Nanobody design against a bacterial glycosyl transferase

Target glycosyl transferase: MAFVEAQAQQRYRPRPPVPEPARPRLSIVIPTWNGGHKLSATLTHLRDFRARLDFSSEIVVVDDCSERSTQRIAIAFAENNDSTVVLRNETNRGKGHAVARGMLHASGDYRIFVDSDLAYPSCQINKLLLALEAGSDLAIACRVLPESRYVMSPTFFHYLYTRHLMSRLFNLLSQQILLPGILDTQAGLKGFTARAAEIVFSRQTLCGFGFDLECLFIARLHGLKIEQVPVDFYYSDEPSTISFARHGAGMLMDLLRVRLNGARGIYA

Starting nanobody, numbered sequentially: QVQLQESGGGLVQAGGSLRLSCAASGSISGNNSMTWYRQAPGKQREWVATMNRNGVEFYASSVEGRFTLSRDNAKNTVYLQMNSLKPEDTAVYYCNLVYRGREYWGQGTQVTVSS

A model of the two together, with the target as the first chain:
Amino acid sequence: MAFVEAQAQQRYRPRPPVPEPARPRLSIVIPTWNGGHKLSATLTHLRDFRARLDFSSEIVVVDDCSERSTQRIAIAFAENNDSTVVLRNETNRGKGHAVARGMLHASGDYRIFVDSDLAYPSCQINKLLLALEAGSDLAIACRVLPESRYVMSPTFFHYLYTRHLMSRLFNLLSQQILLPGILDTQAGLKGFTARAAEIVFSRQTLCGFGFDLECLFIARLHGLKIEQVPVDFYYSDEPSTISFARHGAGMLMDLLRVRLNGARGIYA
Amino acid sequence: QVQLQESGGGLVQAGGSLRLSCAASGSISGNNSMTWYRQAPGKQREWVATMNRNGVEFYASSVEGRFTLSRDNAKNTVYLQMNSLKPEDTAVYYCNLVYRGREYWGQGTQVTVSS
């Protein structure tokens, strides 16, 4: 733990402006839809994070047909920052589609997608990168490991406890039906080697939030090594009970759809 | 300023072959990413195949084994060889280039596969 954090700090250093590199070491993929100021803050943090790296990197923002203010934020950032591209969908296609598009366009040796919701401090990216460099094909944030830390206390503990319990029940079902041993399928911080990203995202069929389950299942079917990495994270939003129940029902349907697709050989 | 021109589309019988070309005009040094998309009538535009900046090729599962990318750097052109065509491949095919942080699209070329 301390060695990893010290190693991340020692890799920091300001970089001079350079021409676009032929092959970055790290690609950071950011799906966004109507992110507004959260996108702006995320991009600023990632710019500062990249400036501290001692290796090449790129940012791929995938704008899933956002309103104009979010679109302008993304475009302005790419115009003012080297090794940054914005891909824009003509219609809203969903987070899964946006992630896949960004991952397939990325050219880095290692590719990490991160939500534009400020849930993870940028230094958590280094934890995933170290796991990939050590030989894992995937490195996924796992919020429920004993070493993982919730950085900000919730304002309503009973509501968060209920949501935590329901999330753990969903995960138990996921482990029984689809992904034995995967303790957190839904974290918005996941890393892939270039080969793993190409295998997974060329086979992805789900466009919405269920894509996380699908990607991990495809990885499992192809024998890819998935490492679950403890992370520090913030609790960002408290959705309504109705919104939470509707999201959960959709996730259950996606879990069954992925299992059926696997049985039909769609991911081979 | 970069402009893309697709060519090579047309009508072909099932089982036949076509070769699409995407030529980029303007001053382009290497290190670009070229992608083919297609849009069938009434459907959303879908990804077909990508040749990334490193020259690595990858394909949608629906076309893997039948479609092949190649590149002629001297002509700034990427080719999509489409073999064993099926009626389901009928679509307008679009070329997409990502270069120096910008995304460029061609106007598209129609491919029609008759049964």

All structures and binding outcomes here are computed estimates, and none has been measured.

1. Problem: Binder V56, in CDR2, only grazes target E198. How does V56S compare with the starting design, the first baseline? Solution: Predicted binding is improved, and this variant becomes the baseline. S56 also only grazes E198, but binder N52 gains a hydrogen bond to the target's A106 backbone and packs against S107. A small polar side chain may suit the acidic neighbor and let the loop settle.

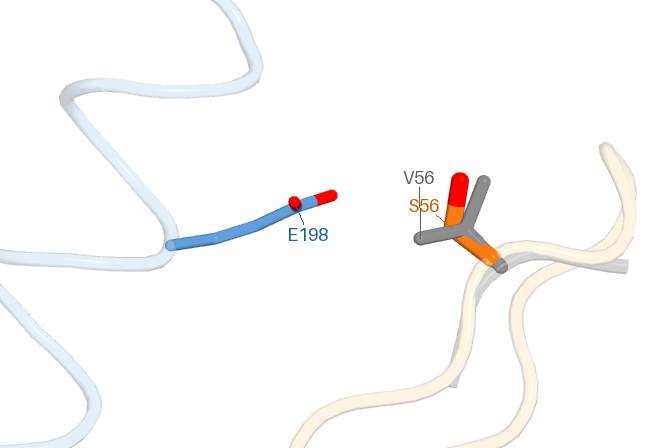
V56S beside target E198, with the old side chain in gray, the new one in orange and target residues in blue. In every panel, a dashed line is a polar contact in that particular model; some don't hold up in repeat predictions, and the text doesn't count them.

2. Problem: In CDR2, N52 hydrogen-bonds to the target's A106 backbone and packs against S107, while R53 forms a salt bridge with target E58 and a hydrogen bond with S107. What does N52M+R53I do? Solution: It scores far below the baseline and is dropped. No reliable pose emerges. Hydrophobic side chains cannot replace those polar bonds, a likely cause, though neither mutation is tested alone.

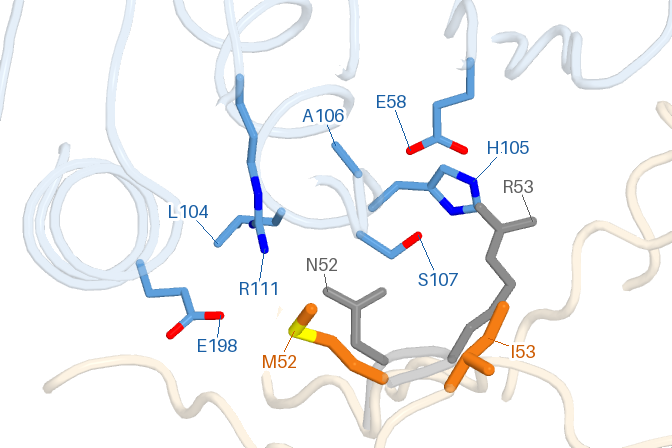
N52M+R53I laid onto the baseline's pose, near target E58, A106 and S107.

3. Problem: Binder G101, in CDR3, lightly brushes the target strand at T84, V85 and V86. What follows from G101R? Solution: Predicted binding is essentially unchanged, so glycine stays. The arginine packs against target D82 and forms a salt bridge with it. An exposed charge pair may gain too little to outweigh the cost of displacing water and fixing a long side chain.

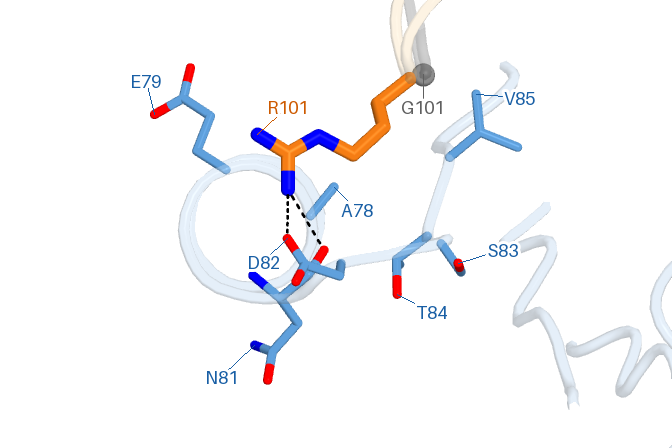
G101R near target D82, T84 and V85.

4. Problem: S33, in CDR1, has slight contact with target H105, and F58, in CDR2, packs against target L104 and E198. How does S33T+F58T fare? Solution: It scores far above the baseline, and both mutations are carried forward. T33 packs against H105, while T58 keeps E198 but leaves L104. Binder N31 picks up target A22, and N52 loses its packing on S107. The added methyl at 33 may fill a gap, and threonine may suit E198 better than an aromatic ring, but the credit cannot be divided.

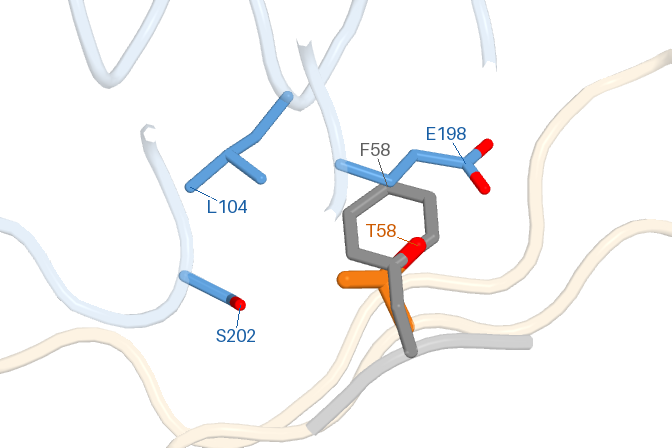
F58T near target L104, E198 and S202.

5. Problem: Binder G101 still lies lightly against target T84, V85 and V86. What is the effect of G101T? Solution: The mutation is computed to be unfavorable and is not kept. T101 packs against target A78, and binder V98 adds contact with target L87, so the new contacts do not explain the decline. Threonine, branched close to the backbone, may restrict the loop in a way that glycine and arginine do not.

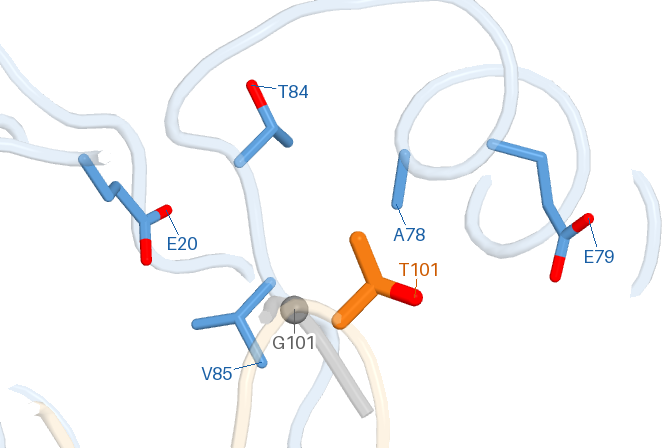
G101T near target A78, T84 and V85.

6. Problem: Binder N52 hydrogen-bonds to the target's A106 backbone, while R100, in CDR3, has no lasting target contact. What happens with N52P+R100V? Solution: The variant is much less likely to bind, by the model, and is discarded. Its placement on the target is uncertain. Proline cannot donate the hydrogen bond and may distort CDR2, although R100V could also contribute.

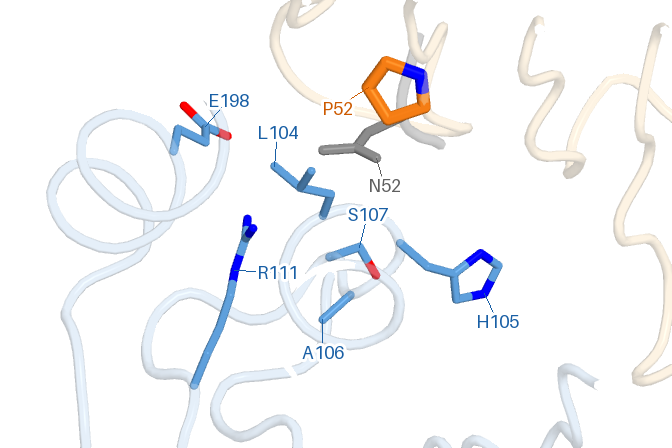
N52P near target H105, A106 and S107.

7. Problem: In CDR3, N96 just reaches the target's R101, and the binder's own G101 skims target T84 to V86. How does N96R+G101Y compare? Solution: Predicted binding is sharply reduced, and the baseline stands. The nanobody adopts a different pose, with R96 forming a salt bridge to target E133, and Y101 hydrogen-bonding to target E147 and packing against E227, V229 and P230. An arginine facing the target's R101, or a bulky ring beside the strand, may make the original site unsuitable.

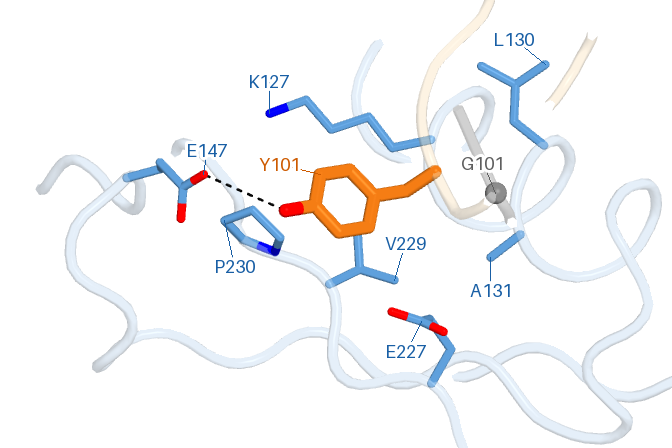
G101Y near target E147, E227, V229 and P230, with the baseline binder laid onto the variant's pose.

8. Problem: N54, in CDR2, packs against target R23 and S107 and hydrogen-bonds to the S107 backbone. What does N54A do? Solution: It is computed to be favorable and joins the baseline. A54 keeps only the R23 contact. Binder N52 regains its packing on S107, while N31 loses target A22. The asparagine's hydrogen bond appears dispensable, and a smaller residue may let CDR2 sit more comfortably.

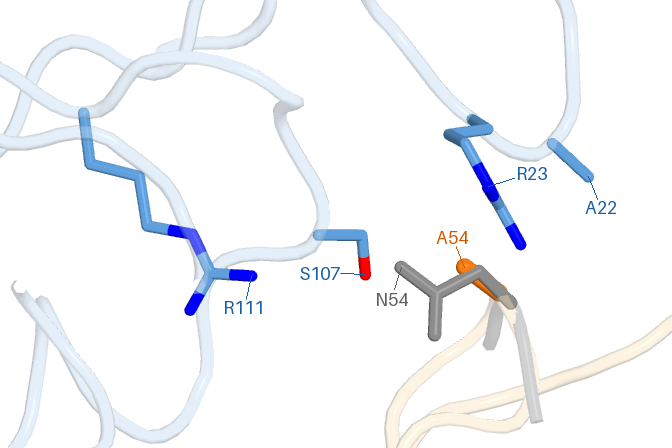
N54A near target R23 and S107.

9. Problem: E103, in CDR3, packs against target L87, hydrogen-bonds to the R88 backbone and forms a salt bridge with target R101. What is the result of E103I? Solution: It scores far below the baseline and is set aside. The model finds no dependable pose. Isoleucine could in principle pack against a leucine, but it offers nothing to the backbone or the arginine, which probably matter more.

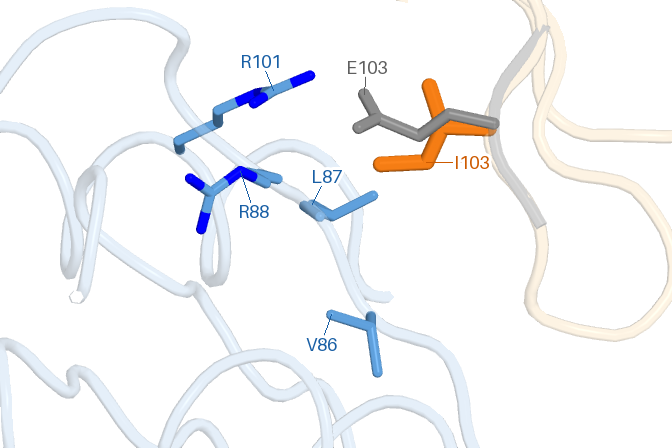
E103I laid onto the baseline's pose, near target L87, R88 and R101.

10. Problem: Binder R53 packs against target A22, pairs with target E58 and hydrogen-bonds through its backbone to S107. Binder T58 packs against target E198. How does R53L+T58H fare? Solution: Predicted binding is greatly reduced, so neither mutation is kept. L53 retains the backbone bond and packs against S107, but the salt bridge is gone. H58 packs against and hydrogen-bonds to E198, while binder S56 loses its hydrogen bond to E198 and binder S61 its bond to the target's S202 backbone. The lost charge, crowding by histidine, or both could be responsible.

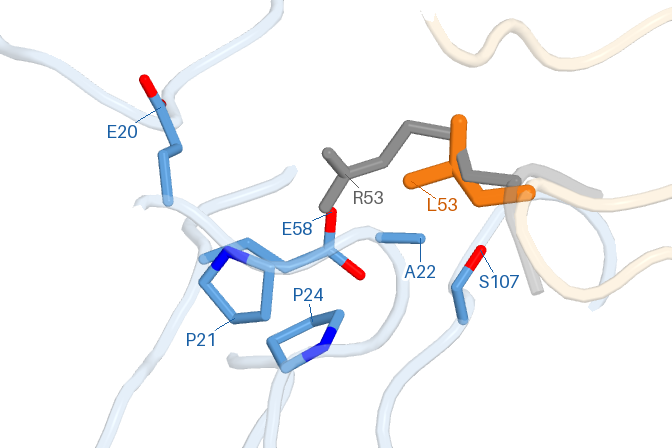
R53L near target A22, E58 and S107.

11. Problem: Binder E103 retains its contacts with target L87, R88 and R101. What happens with E103M, a flexible side chain of similar length? Solution: This variant is far less likely to bind, by the model, and glutamate stays. No convincing pose is found. Since both branched and unbranched hydrophobic residues fare so poorly, the missing polar group is a likelier cause than shape.

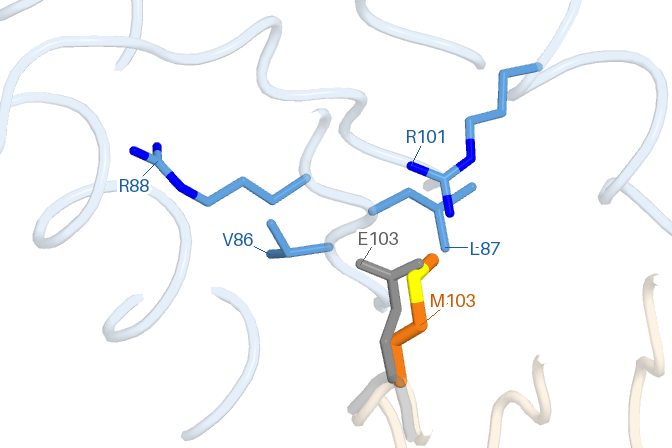
E103M laid onto the baseline's pose, near target L87, R88 and R101.

12. Problem: Binder S56 hydrogen-bonds to target E198, and binder E103 engages target L87, R88 and R101. What does S56T+E103Q do? Solution: It scores below the baseline and is not adopted. T56 loses the hydrogen bond and only brushes target R23 and E198. Q103 hydrogen-bonds to the R88 backbone and to R101, but lacks the salt bridge and L87 packing. Those surviving bonds may explain why the decline is milder than with isoleucine or methionine. Either mutation could account for the loss.

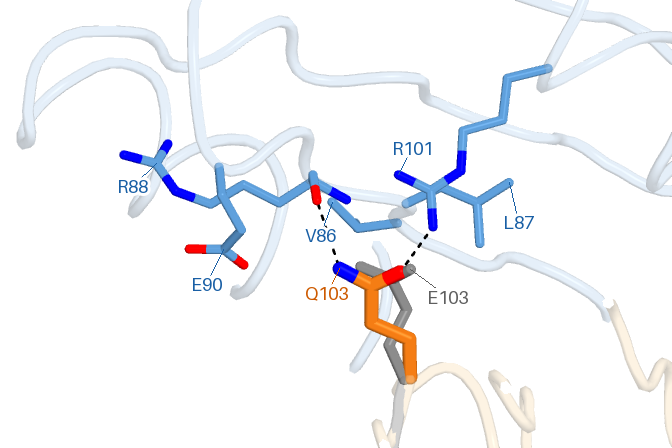
E103Q near target L87, R88 and R101.

13. Problem: In CDR2, T58 packs against target E198, and Y59 makes faint contact with target S202. How does T58S+Y59F compare? Solution: The pair is computed to be unfavorable, leaving the baseline in place. S58 and F59 make much the same contacts as before, but binder S61 loses its hydrogen bond to the S202 backbone. Removing a methyl and a hydroxyl may subtly shift this segment, though their separate effects are unknown.

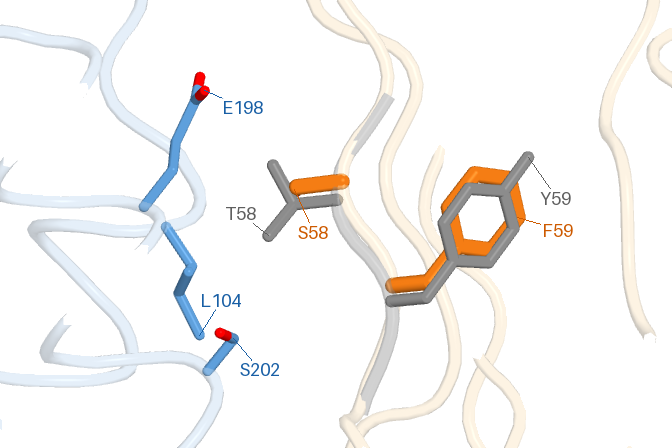
T58S+Y59F near target L104, E198 and S202.

14. Problem: Binder T33 packs against target H105. What is the effect of T33Q? Solution: Predicted binding is strongly reduced, and threonine is retained. The variant has no well-defined pose. Both serine and threonine are accommodated here, so the longer glutamine probably lacks room beside H105.

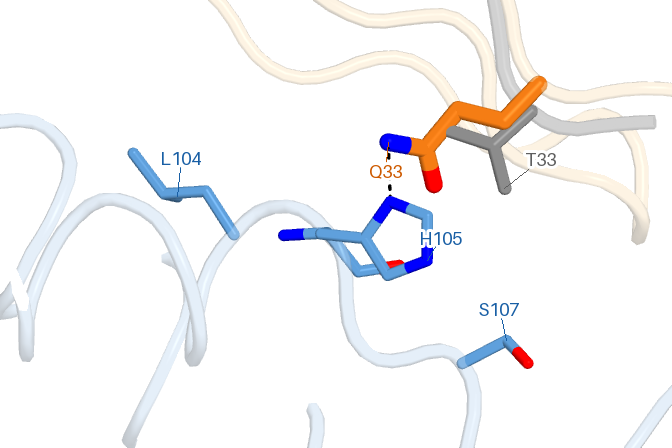
T33Q laid onto the baseline's pose, near target L104, H105 and S107.

The best design is variant 8, carrying S33T+N54A+V56S+F58T. It scores far above the starting nanobody, and its interface is predicted with confidence.

Final sequence: QVQLQESGGGLVQAGGSLRLSCAASGSISGNNTMTWYRQAPGKQREWVATMNRAGSETYASSVEGRFTLSRDNAKNTVYLQMNSLKPEDTAVYYCNLVYRGREYWGQGTQVTVSS

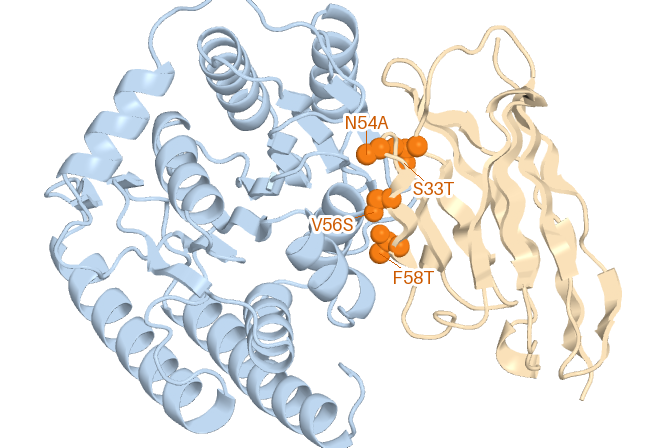
The whole final complex, with the target in pale blue, the binder in pale orange and side chains that differ from the start as orange spheres.

For this target, the predictions favor precisely placed polar groups among compact side chains. The clearest preference is for glutamate at binder 103, facing target R101 and the R88 backbone. Arginine at binder 53, paired with target E58, and asparagine at 52, bonded to the target's A106 backbone, also appear worth keeping, though both are changed only in double mutants. Small residues suit the neighboring surface: threonine at 33 against target H105, alanine at 54 against target R23, and serine at 56 and threonine at 58 beside target E198. Glycine suffices at binder 101, whose backbone hydrogen-bonds to target V86 in the final model.

Positions never mutated complete the modelled interface. Binder Y37 hydrogen-bonds to target R101, Q44 and R45 to target R93, and S61 to target S202. Binder W47 packs against target L104 and S202, V98 packs against target V85 and H105, and R102 pairs with target E79. The predictions argue against hydrophobic replacements at binder 52, 53 and 103, a long side chain at 33, threonine at 101, and arginine at 96 combined with tyrosine at 101. They also suggest that an added contact is not, by itself, a reason to keep a mutation.